# Designing a nanobody against a pentapeptide repeat-containing protein

The target is a pentapeptide repeat-containing protein from Eubacteriales.

Target sequence: MTYINEKHRARFTLAAKNVHRENYALLSALYLLTADQKLWSCCKHHIINGCVFFENIKLNNCTERAYTLYCAAKDLTLGTKHLTVSDLSDADLVPPMLFRTICNAMAIRRFGLTAIKENCHD

Starting nanobody, numbered sequentially along the chain: EVQLVESGGGLVQAGGSLRLSCAASGFTFSRYGFGWYRQAPGKQRVVVASIDPDGSTYYSNSVKGRFTISRDNAKNTVYLQMNSLKPEDTAVYYCAKFLKFSGDPAFVFYEYWGQGTQVTVSS

Folding the sequences together gives this model.
Amino acid sequence: MTYINEKHRARFTLAAKNVHRENYALLSALYLLTADQKLWSCCKHHIINGCVFFENIKLNNCTERAYTLYCAAKDLTLGTKHLTVSDLSDADLVPPMLFRTICNAMAIRRFGLTAIKENCHD
Amino acid sequence: EVQLVESGGGLVQAGGSLRLSCAASGFTFSRYGFGWYRQAPGKQRVVVASIDPDGSTYYSNSVKGRFTISRDNAKNTVYLQMNSLKPEDTAVYYCAKFLKFSGDPAFVFYEYWGQGTQVTVSS
């Protein structure tokens, strides 16, 4: 699954509309931050001039899912160390859908959006 | 669905003891930490004790030496043994579940709280 659901695809497509395809860091952060509705509502107004201002984001009324995605986005963007590889490998802390989403974000961060194209069916 | 259900509160005389229980369900108990908080009448909710997934504990200064937090992973239950109770311990006691990633041990995230159990300590 390239996206968690169609709402994730829609939010990301809109948020990334005018982002240069070579801005891998911003695309990766937006992919994660749009993956959850509550998270996106907390952070969408803190993306200014192509920069995510994590220090201004307040996670009030957010879920553990939203917090996990936030930590991954912050770690990938700023090099913080909230999530360890051991945490990521623990299905009880990072459910399979979130793990796949974080893996896709890492692929975007390294290779851009082509890294997450849906596989051919043939 | 996540559930935290506190029990064991009641009326007790000063110097007495109570054991609070928090029964947890709907998630993998052993991977989360838990905390006990209390809210006295007219006051803010404050931490009493917490226990990490690895069993490490923390106590507020007001209860250290009198209260003991523990967990039973086989029963999915967290306990607060309260000894030498004082009238100042009168409060609603809440159990809370917290998420703690191993890369950030100083920060915990609370999403779920129980409904609370009343503890009343009479003189």
């Amino acid at each position: 699954m390239t996206y968690i659901n169609e709402k994730h695809r829609a939010r990301f497509t809109l948020a990334a509309k005018n982002v240069h395809r070579e801005n891998y860091a911003l695309l990766s952060a937006l992919y994660l931050l749009t993956a959850d509705q509550k998270l996106w509502s907390c952070c969408k107004h803190h993306i200014i001039n192509g920069c995510v201002f994590f220090e201004n984001i307040k996670l009030n009324n957010c879920t553990e899912r939203a917090y996990t995605l936030y930590c991954a986005a912050k770690d990938l963007t700023l090099g913080t160390k909230h999530l360890t590889v051991s945490d990521l490998s623990d299905a009880d802390l990072v459910p399979p859908m979130l793990f796949r989403t974080i893996c896709n974000a890492m692929a975007i961060r390294r290779f851009g959006l082509t890294a997450i194209k849906e596989n051919c069916h043939d | 669905e996540v559930q935290l259900v506190e029990s064991g509160g009641g009326l007790v005389q000063a110097g007495g003891s109570l054991r609070l229980s928090c029964a947890a369900s709907g998630f993998t108990f052993s991977r989360y930490g838990f905390g006990w908080y209390r809210q006295a009448p007219g006051k803010q909710r404050v931490v009493v004790a917490s226990i990490d997934p690895d069993g490490s504990t923390y106590y507020s200064n007001s209860v250290k030496g009198r209260f003991t937090i523990s967990r039973d992973n086989a029963k999915n239950t967290v306990y607060l043994q309260m000894n030498s109770l004082k009238p100042e311990d009168t409060a609603v006691y809440y159990c809370a579940k917290f998420l703690k990633f191993s890369g950030d041990p100083a920060f915990v995230f609370y999403e779920y709280w129980g409904q609370g159990t009343q503890v009343t300590v009479s003189s």

All structures and effects on binding described here are computed predictions, not laboratory measurements.

## The CDR3 core and CDR1

The nanobody's Phe101 nestles among target Tyr67, Thr68, Cys71, Leu83 and Asp87, while its Asp104 hydrogen-bonds to target His82. What do Phe101→Ile and Asp104→Leu do?

Prediction: Predicted affinity is lower than for the starting design, which remains the baseline. The mutant has no reliable pose. Isoleucine may fill the ring's site poorly, and leucine cannot make the side-chain hydrogen bond.

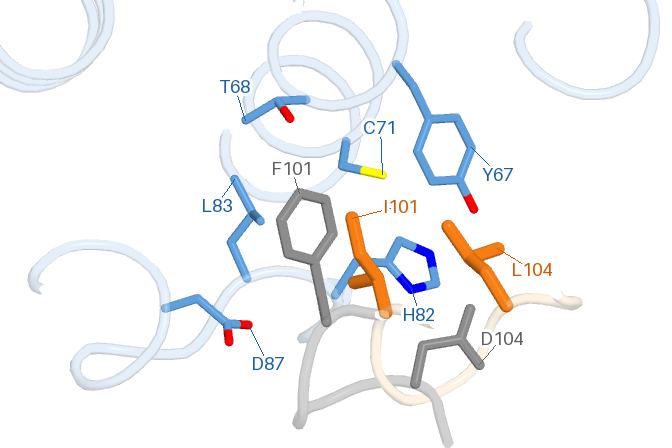
Phe101→Ile and Asp104→Leu near target Tyr67, His82 and Leu83, with old side chains gray, new ones orange and target residues blue. Each close-up shows one of several predicted models, with close polar atoms joined by dashes; the description keeps to bonds found in a majority of the models.

In CDR1, Arg31 forms a salt bridge with target Asp90 and rests against Asp92 and Leu93. The nanobody's Tyr112 grazes target Glu64. How do Arg31→Glu and Tyr112→Leu fare?

Prediction: The predicted effect is negative, and the nanobody's placement is uncertain. A plausible cause is repulsion between the new glutamate and the target's aspartates.

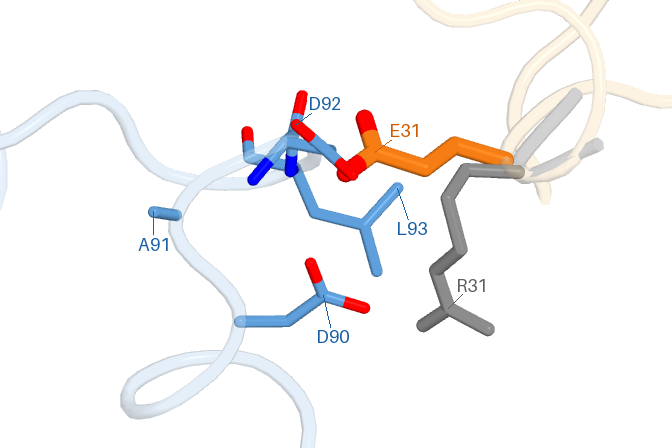
Arg31→Glu, laid onto the baseline pose, near target Asp90, Asp92 and Leu93.

In CDR3, Phe107 brushes target Tyr67, and Phe109 lies against target Thr63, Glu64 and Tyr67. The nanobody's Glu111 contacts target Thr63 and Glu64, bonding to the latter's backbone despite their like charges. What if Phe107→Pro, Phe109→Ala and Glu111→Asp accompany Arg31→Lys at the salt bridge?

Prediction: Predicted affinity is about the same, so the baseline stays. Lys31 keeps only the salt bridge, Ala109 touches only target Tyr67, and Pro107 makes no lasting contact. Asp111 reproduces the glutamate's interactions. The ring at 109 seems dispensable in this combination.

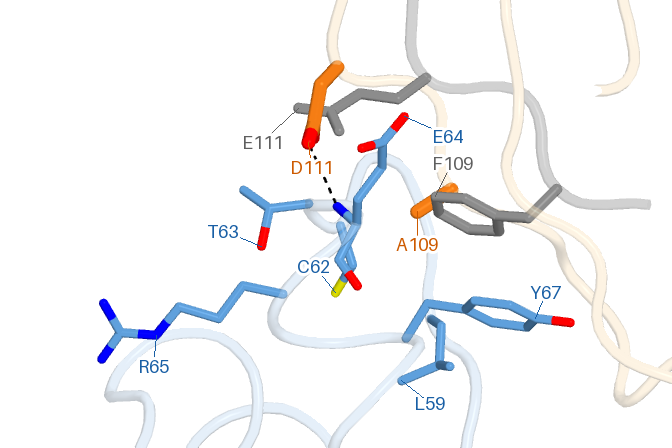
Glu111→Asp and Phe109→Ala beside target Thr63, Glu64 and Tyr67.

The nanobody's Phe101 and Phe109 both lean on the target helix bearing Tyr67. What follows from Phe101→Ile with Phe109→Arg?

Prediction: Predicted affinity is lower, with no dependable pose. Isoleucine again may be a poor substitute for a broad, flat ring, though the long, charged arginine could also contribute.

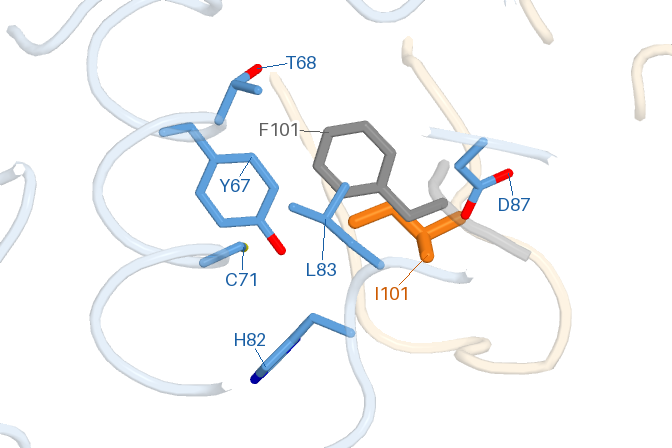
Phe101→Ile, laid onto the baseline pose, among target Tyr67, Thr68, Cys71 and Leu83.

Arg31→Tyr replaces the partner of target Asp90, and Phe101→Gln replaces the ring beside target Cys71 and Leu83. Which way does this pair go?

Prediction: Its predicted effect is negative, and no convincing complex emerges. Tyrosine lacks the positive charge, and glutamine brings a polar amide to a largely nonpolar site, so either could be responsible.

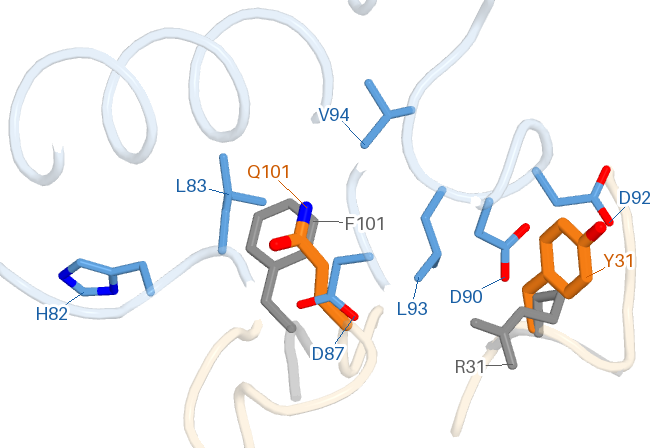
Phe101→Gln and Arg31→Tyr, laid onto the baseline pose, near target Leu83, Asp87 and Asp90.

## The target's aspartates and the CDR3 flank

Pro53 in CDR2 has no stable target contact, whereas Phe109 in CDR3 covers target Thr63, Glu64 and Tyr67. What happens with Pro53→Arg and Phe109→Ala?

Prediction: Predicted affinity is much higher, and this mutant becomes the baseline. Arg53 forms a salt bridge with target Asp87, and Ala109 fits against target Glu64 and Tyr67. The nanobody's Thr28 and Arg31 gain hydrogen bonds to target Asp90 and Ser86, respectively, but stop packing against Asp92. Its Ser102 loses a backbone bond to target Asp87. Another positive charge plausibly suits this acidic patch, and alanine may let CDR3 settle, but neither mutation is tested alone.

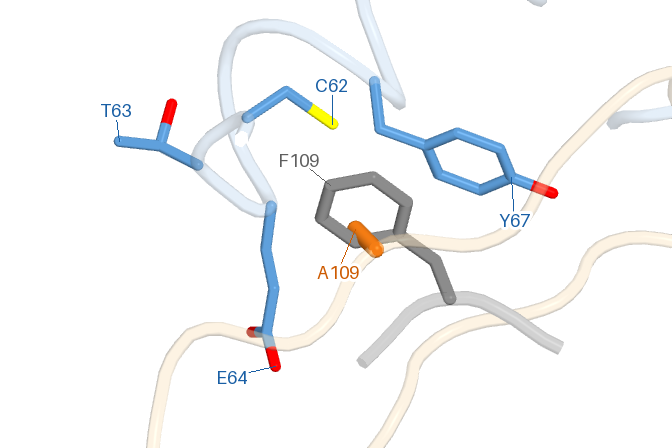
Phe109→Ala beside target Thr63, Glu64 and Tyr67.

The nanobody's Arg31 now pairs with target Asp87 and Asp90, hydrogen-bonds to Ser86 and touches Leu93. Its Val108 only skims target Tyr67. What do Arg31→Lys and Val108→Asn bring?

Prediction: The predicted effect is strongly negative, with no trustworthy pose. Lysine keeps the charge but may not sustain arginine's wider hydrogen-bond network in this setting. Asparagine might also alter the loop's shape.

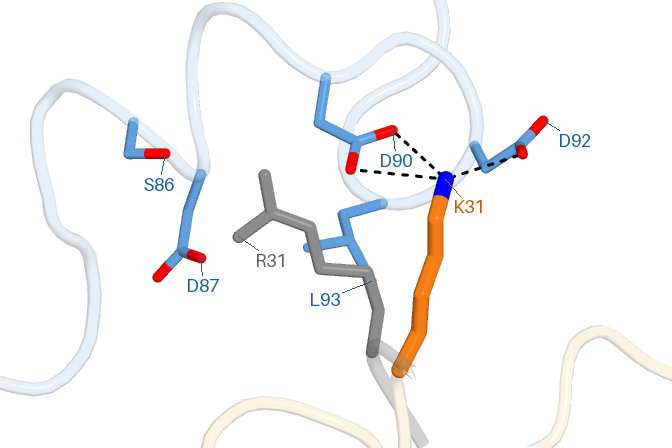
Arg31→Lys near target Ser86, Asp87 and Asp90.

## CDR3 around target Tyr67 and His82

In the baseline, Phe107 lies against target Leu59, Tyr67 and Tyr70, its backbone bonded to Tyr67. The nanobody's Gly103 grazes target Lys81 and His82, its Ala106 grazes target Tyr70, and its Arg53 pairs with target Asp87. How does a mutant with Arg53→Phe, Gly103→Met, Ala106→Gly and Phe107→Tyr compare?

Prediction: Its predicted affinity is much lower, and its position is unresolved. Removing the salt bridge is one likely cost. Moving a glycine may also change which turns the loop can make.

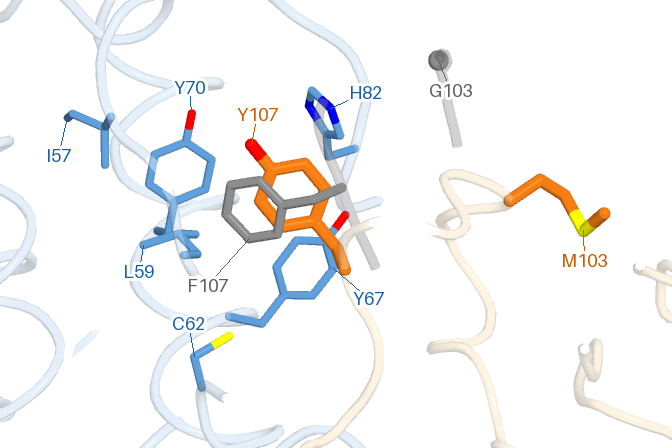
Phe107→Tyr and Gly103→Met near target Leu59, Tyr67, Tyr70 and His82.

The nanobody's Pro105 rests on target Tyr67 and His82, between the lightly engaged Gly103 and the well-packed Phe107. Its Ala109 meets target Glu64 and Tyr67. What comes of Gly103→Asn, Pro105→Gln, Phe107→Tyr and Ala109→Phe?

Prediction: The predicted effect is large and negative. Gln105 hydrogen-bonds to target Ile57, Leu59 and Tyr67, but Asn103 finds no steady partner. Tyr107 leaves target Leu59 and Tyr70 for Cys62, Thr63 and Glu64. Phe109 touches only target Glu64, whose backbone bond to the nanobody's Glu111 disappears. The new hydrogen bonds apparently do not repay the rearranged packing.

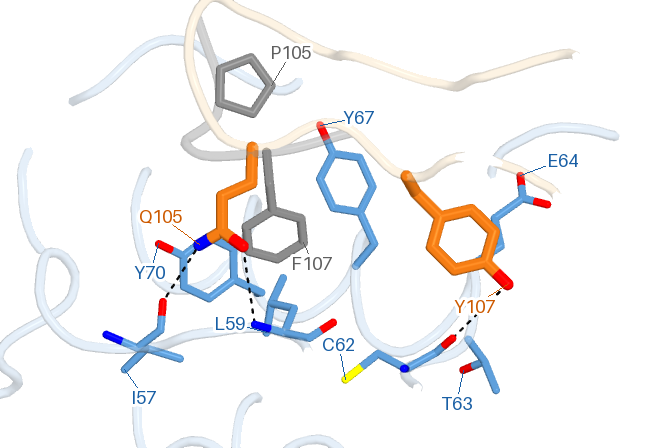
Phe107→Tyr and Pro105→Gln near target Ile57, Leu59 and Tyr67, with the baseline laid onto the new pose.

Leu99 of the nanobody sits against target Glu64, Tyr67 and Leu93, and its Tyr112 now rests on target Glu64. What is the effect of Leu99→Asn and Tyr112→Val?

Prediction: Predicted affinity is far lower, without a credible pose. Polar asparagine probably cannot replace leucine's nonpolar packing, and valine may be too short to reach the target.

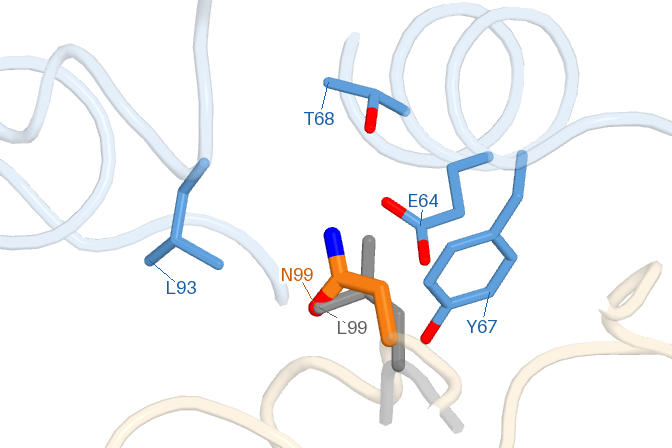
Leu99→Asn among target Glu64, Tyr67 and Leu93.

The nanobody's Lys100 and Val108 lightly touch target Tyr67, and its Asp104 now only brushes target His82. What if Lys100→Ser, Asp104→Gly and Val108→Asn join Phe107→Leu, at the ring beside target Leu59, Tyr67 and Tyr70?

Prediction: The predicted effect is strongly negative. Leu107 contacts just target Glu64 and Tyr67, and Ala109 loses its packing. Ser100 stays marginal and Asn108 makes no steady contact. Gly104 and Pro105 gain backbone bonds to target His82 and Tyr67, respectively, but the lost packing seems to matter more.

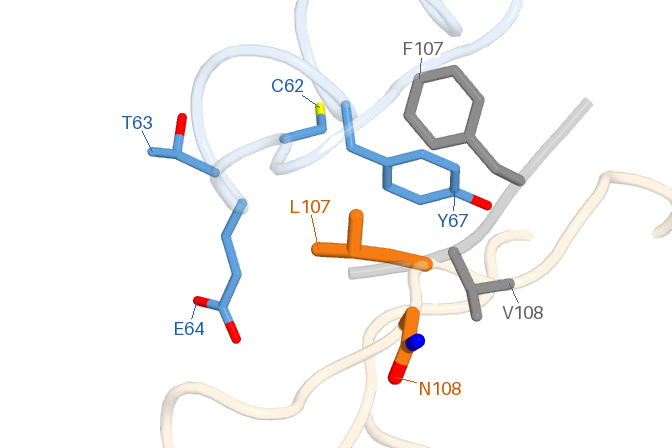
Phe107→Leu and Val108→Asn near target Glu64 and Tyr67, with the baseline laid onto the new pose.

The backbone of the nanobody's Ser102 hydrogen-bonds to target His82, which its Asp104 scarcely reaches. How do Ser102→Thr and Asp104→Leu fare?

Prediction: Predicted affinity is much lower. Thr102 keeps the bonds and adds packing, while Leu104 meets target Tyr67, Cys71 and His82. However, the nanobody's Pro105 loses target His82, and its Arg31 loses target Leu93 and the Ser86 backbone. The added bulk may displace neighbours, though the contacts do not clearly explain so large a drop.

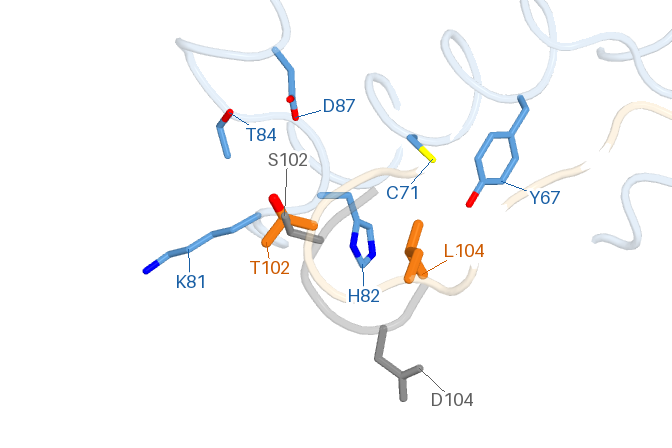
Ser102→Thr and Asp104→Leu near target Tyr67, Cys71 and His82.

## CDR1 and the interface rim

Beside Arg31, with its network around target Ser86, Asp87 and Asp90, the nanobody's Tyr32 leans on target Leu93. Its Val108 and Tyr110 graze target Tyr67 and Cys62, respectively. What do Arg31→Lys, Tyr32→Phe, Val108→Asn and Tyr110→Thr do together?

Prediction: The predicted effect is positive, and all four enter the baseline. Lys31 bridges target Asp90 and Asp92, Phe32 keeps the contact with target Leu93, and Asn108 and Thr110 remain peripheral. The nanobody's Thr28 trades its bond to target Asp90 for packing against Asp92, while its Leu99 and Phe101 lose target Leu93.

Arg31→Lys and Val108→Asn by themselves give much lower predicted affinity, so replacing one or both tyrosines reverses the outcome. Phenylalanine may suit a leucine neighbour, but the contacts leave the cause open.

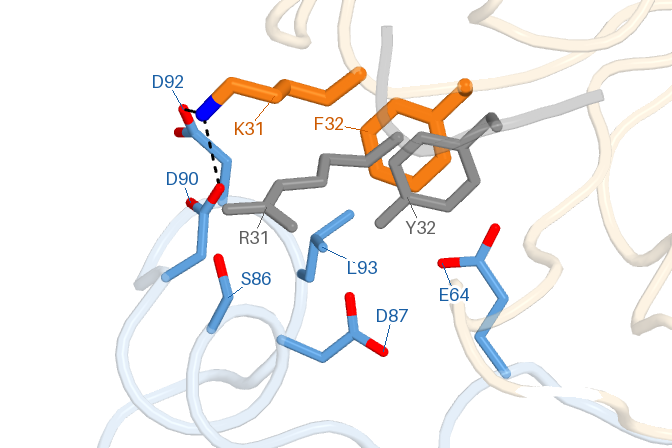
Arg31→Lys and Tyr32→Phe near target Asp90, Asp92 and Leu93.

In this baseline, Lys100 skims target Tyr67 and Pro105 presses on target His82. What about Lys100→Ser with Pro105→Ile?

Prediction: Predicted affinity is lower. Ser100 still makes only glancing contact, Ile105 has no stable partner, and Thr28 stops packing against target Asp92. Proline's rigid ring may help hold the loop against the target.

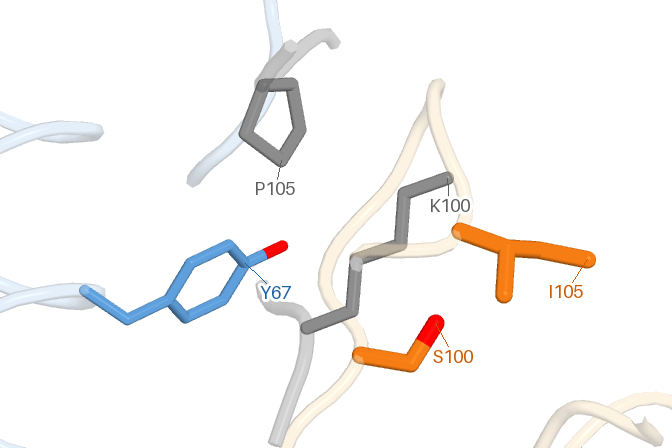
Pro105→Ile and Lys100→Ser near target Tyr67, with the baseline laid onto the new pose.

Tyr58 in CDR2 has no persistent target contact. What happens when Tyr58→Asp accompanies Lys100→Ser, at the edge of target Tyr67?

Prediction: The predicted effect is negative. Neither position changes its contacts, although the nanobody's Pro105 loses its packing against target His82. Both mutations make the nanobody more negative, which may be unfavorable near an acidic surface.

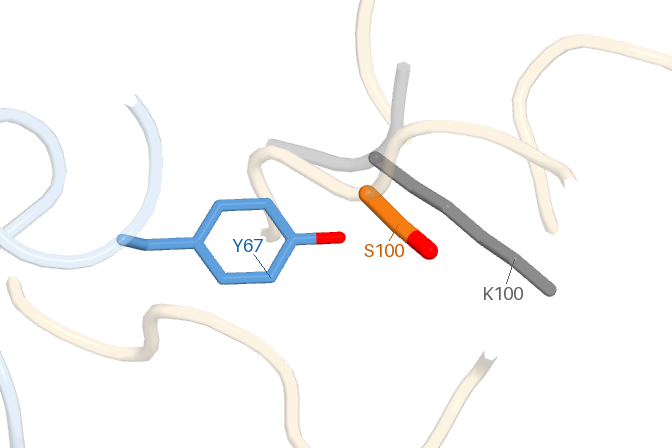
Lys100→Ser beside target Tyr67.

## The target helix at Glu64 and Tyr67

The nanobody's Leu99 contacts target Glu64 and Tyr67. Its Phe32 rests on target Leu93, its Pro105 on target His82, and its Phe107 on target Leu59, Tyr67 and Tyr70. What results from Phe32→Leu, Leu99→Val, Pro105→Tyr and Phe107→Trp?

Prediction: Predicted affinity is far lower, and the pose shifts. Tyr105 takes over contact with target Leu59, while Trp107 moves toward target Cys62, Thr63 and Glu64. Val99 adds target Leu93, which Leu32 now hardly reaches, and Lys31 loses its bridge to target Asp92. The larger rings may force a less favorable fit.

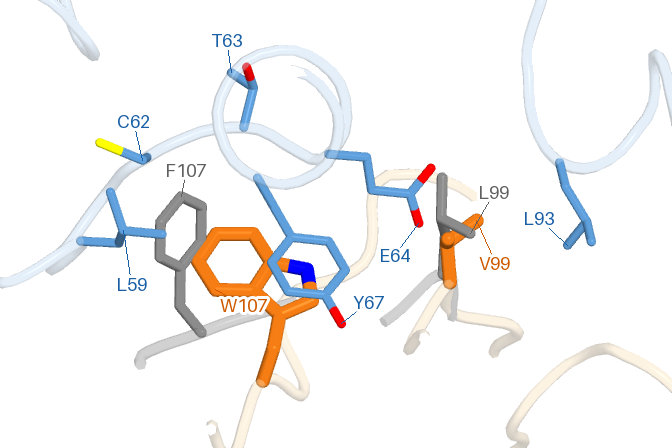
Phe107→Trp and Leu99→Val near target Leu59, Glu64, Tyr67 and Leu93, with the baseline laid onto the new pose.

With Leu99 against target Glu64 and Tyr67, and Thr110 just reaching target Cys62, how does the nanobody respond to Leu99→Ser and Thr110→Trp?

Prediction: The predicted effect is strongly negative, leaving no reliable pose. Serine, like asparagine before it, probably offers too little nonpolar surface at 99, though tryptophan's bulk could also interfere.

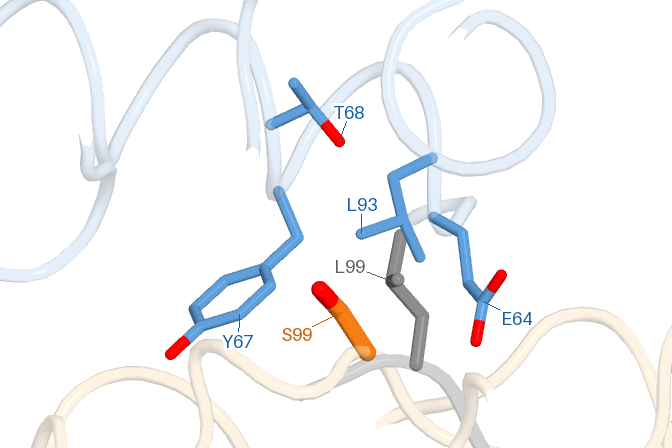
Leu99→Ser among target Glu64, Tyr67 and Leu93.

The nanobody's Lys31 pairs with target Asp90 and Asp92, and its Ala109 tucks against target Glu64 and Tyr67. What do Lys31→Tyr and Ala109→Tyr do?

Prediction: Predicted affinity is much lower, and the complex is poorly defined. Tyrosine cannot keep the salt bridges at 31 and may crowd the helix at 109.

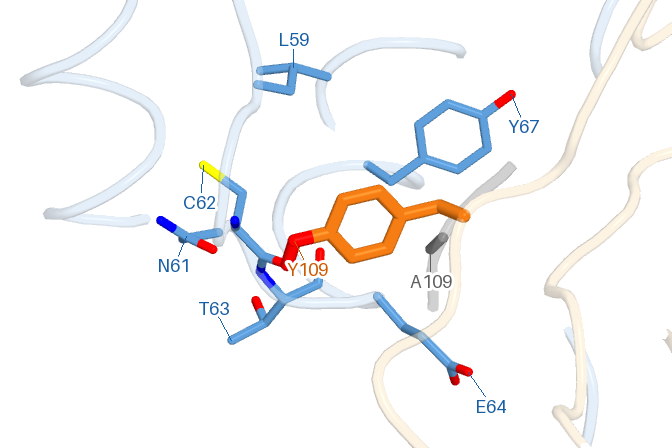
Ala109→Tyr near target Thr63, Glu64 and Tyr67.

## The whole interface

The best design carries Arg31→Lys, Tyr32→Phe, Pro53→Arg, Val108→Asn, Phe109→Ala and Tyr110→Thr. Its predicted affinity is much higher than the starting nanobody's, and its interface is modelled with moderate confidence.

Final sequence: EVQLVESGGGLVQAGGSLRLSCAASGFTFSKFGFGWYRQAPGKQRVVVASIDRDGSTYYSNSVKGRFTISRDNAKNTVYLQMNSLKPEDTAVYYCAKFLKFSGDPAFNATEYWGQGTQVTVSS

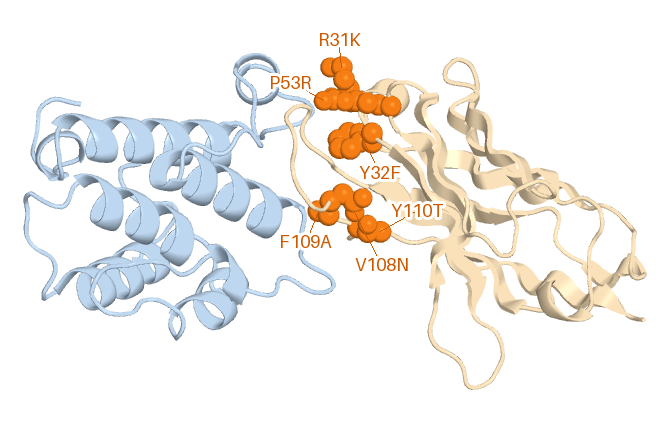
The final complex, with the target pale blue, the nanobody pale orange and side chains that differ from the start as orange spheres.

Because every mutant combines mutations, preferences at single positions are inferences. The predictions favor positive side chains facing the target's acidic patch: arginine at nanobody position 53 for target Asp87, and lysine or arginine at 31, depending on the surrounding sequence, for target Asp90.

Around target Tyr67, they favor the nanobody's nonpolar Leu99, Phe101 and Phe107, with a small alanine at 109. Its Ser102, Gly103 and Pro105 fit the turn against the target from His82 to Asp87. Its Phe32 covers target Leu93, and its Lys97, never varied, pairs with target Glu64.

The predictions disfavor acidic or aromatic residues at 31, polar ones at 99, loss of the ring at 101, substitutes for a well-seated Phe107, and extra bulk at 102 to 105 or at 109. Added contacts seem to count for little when they displace this arrangement.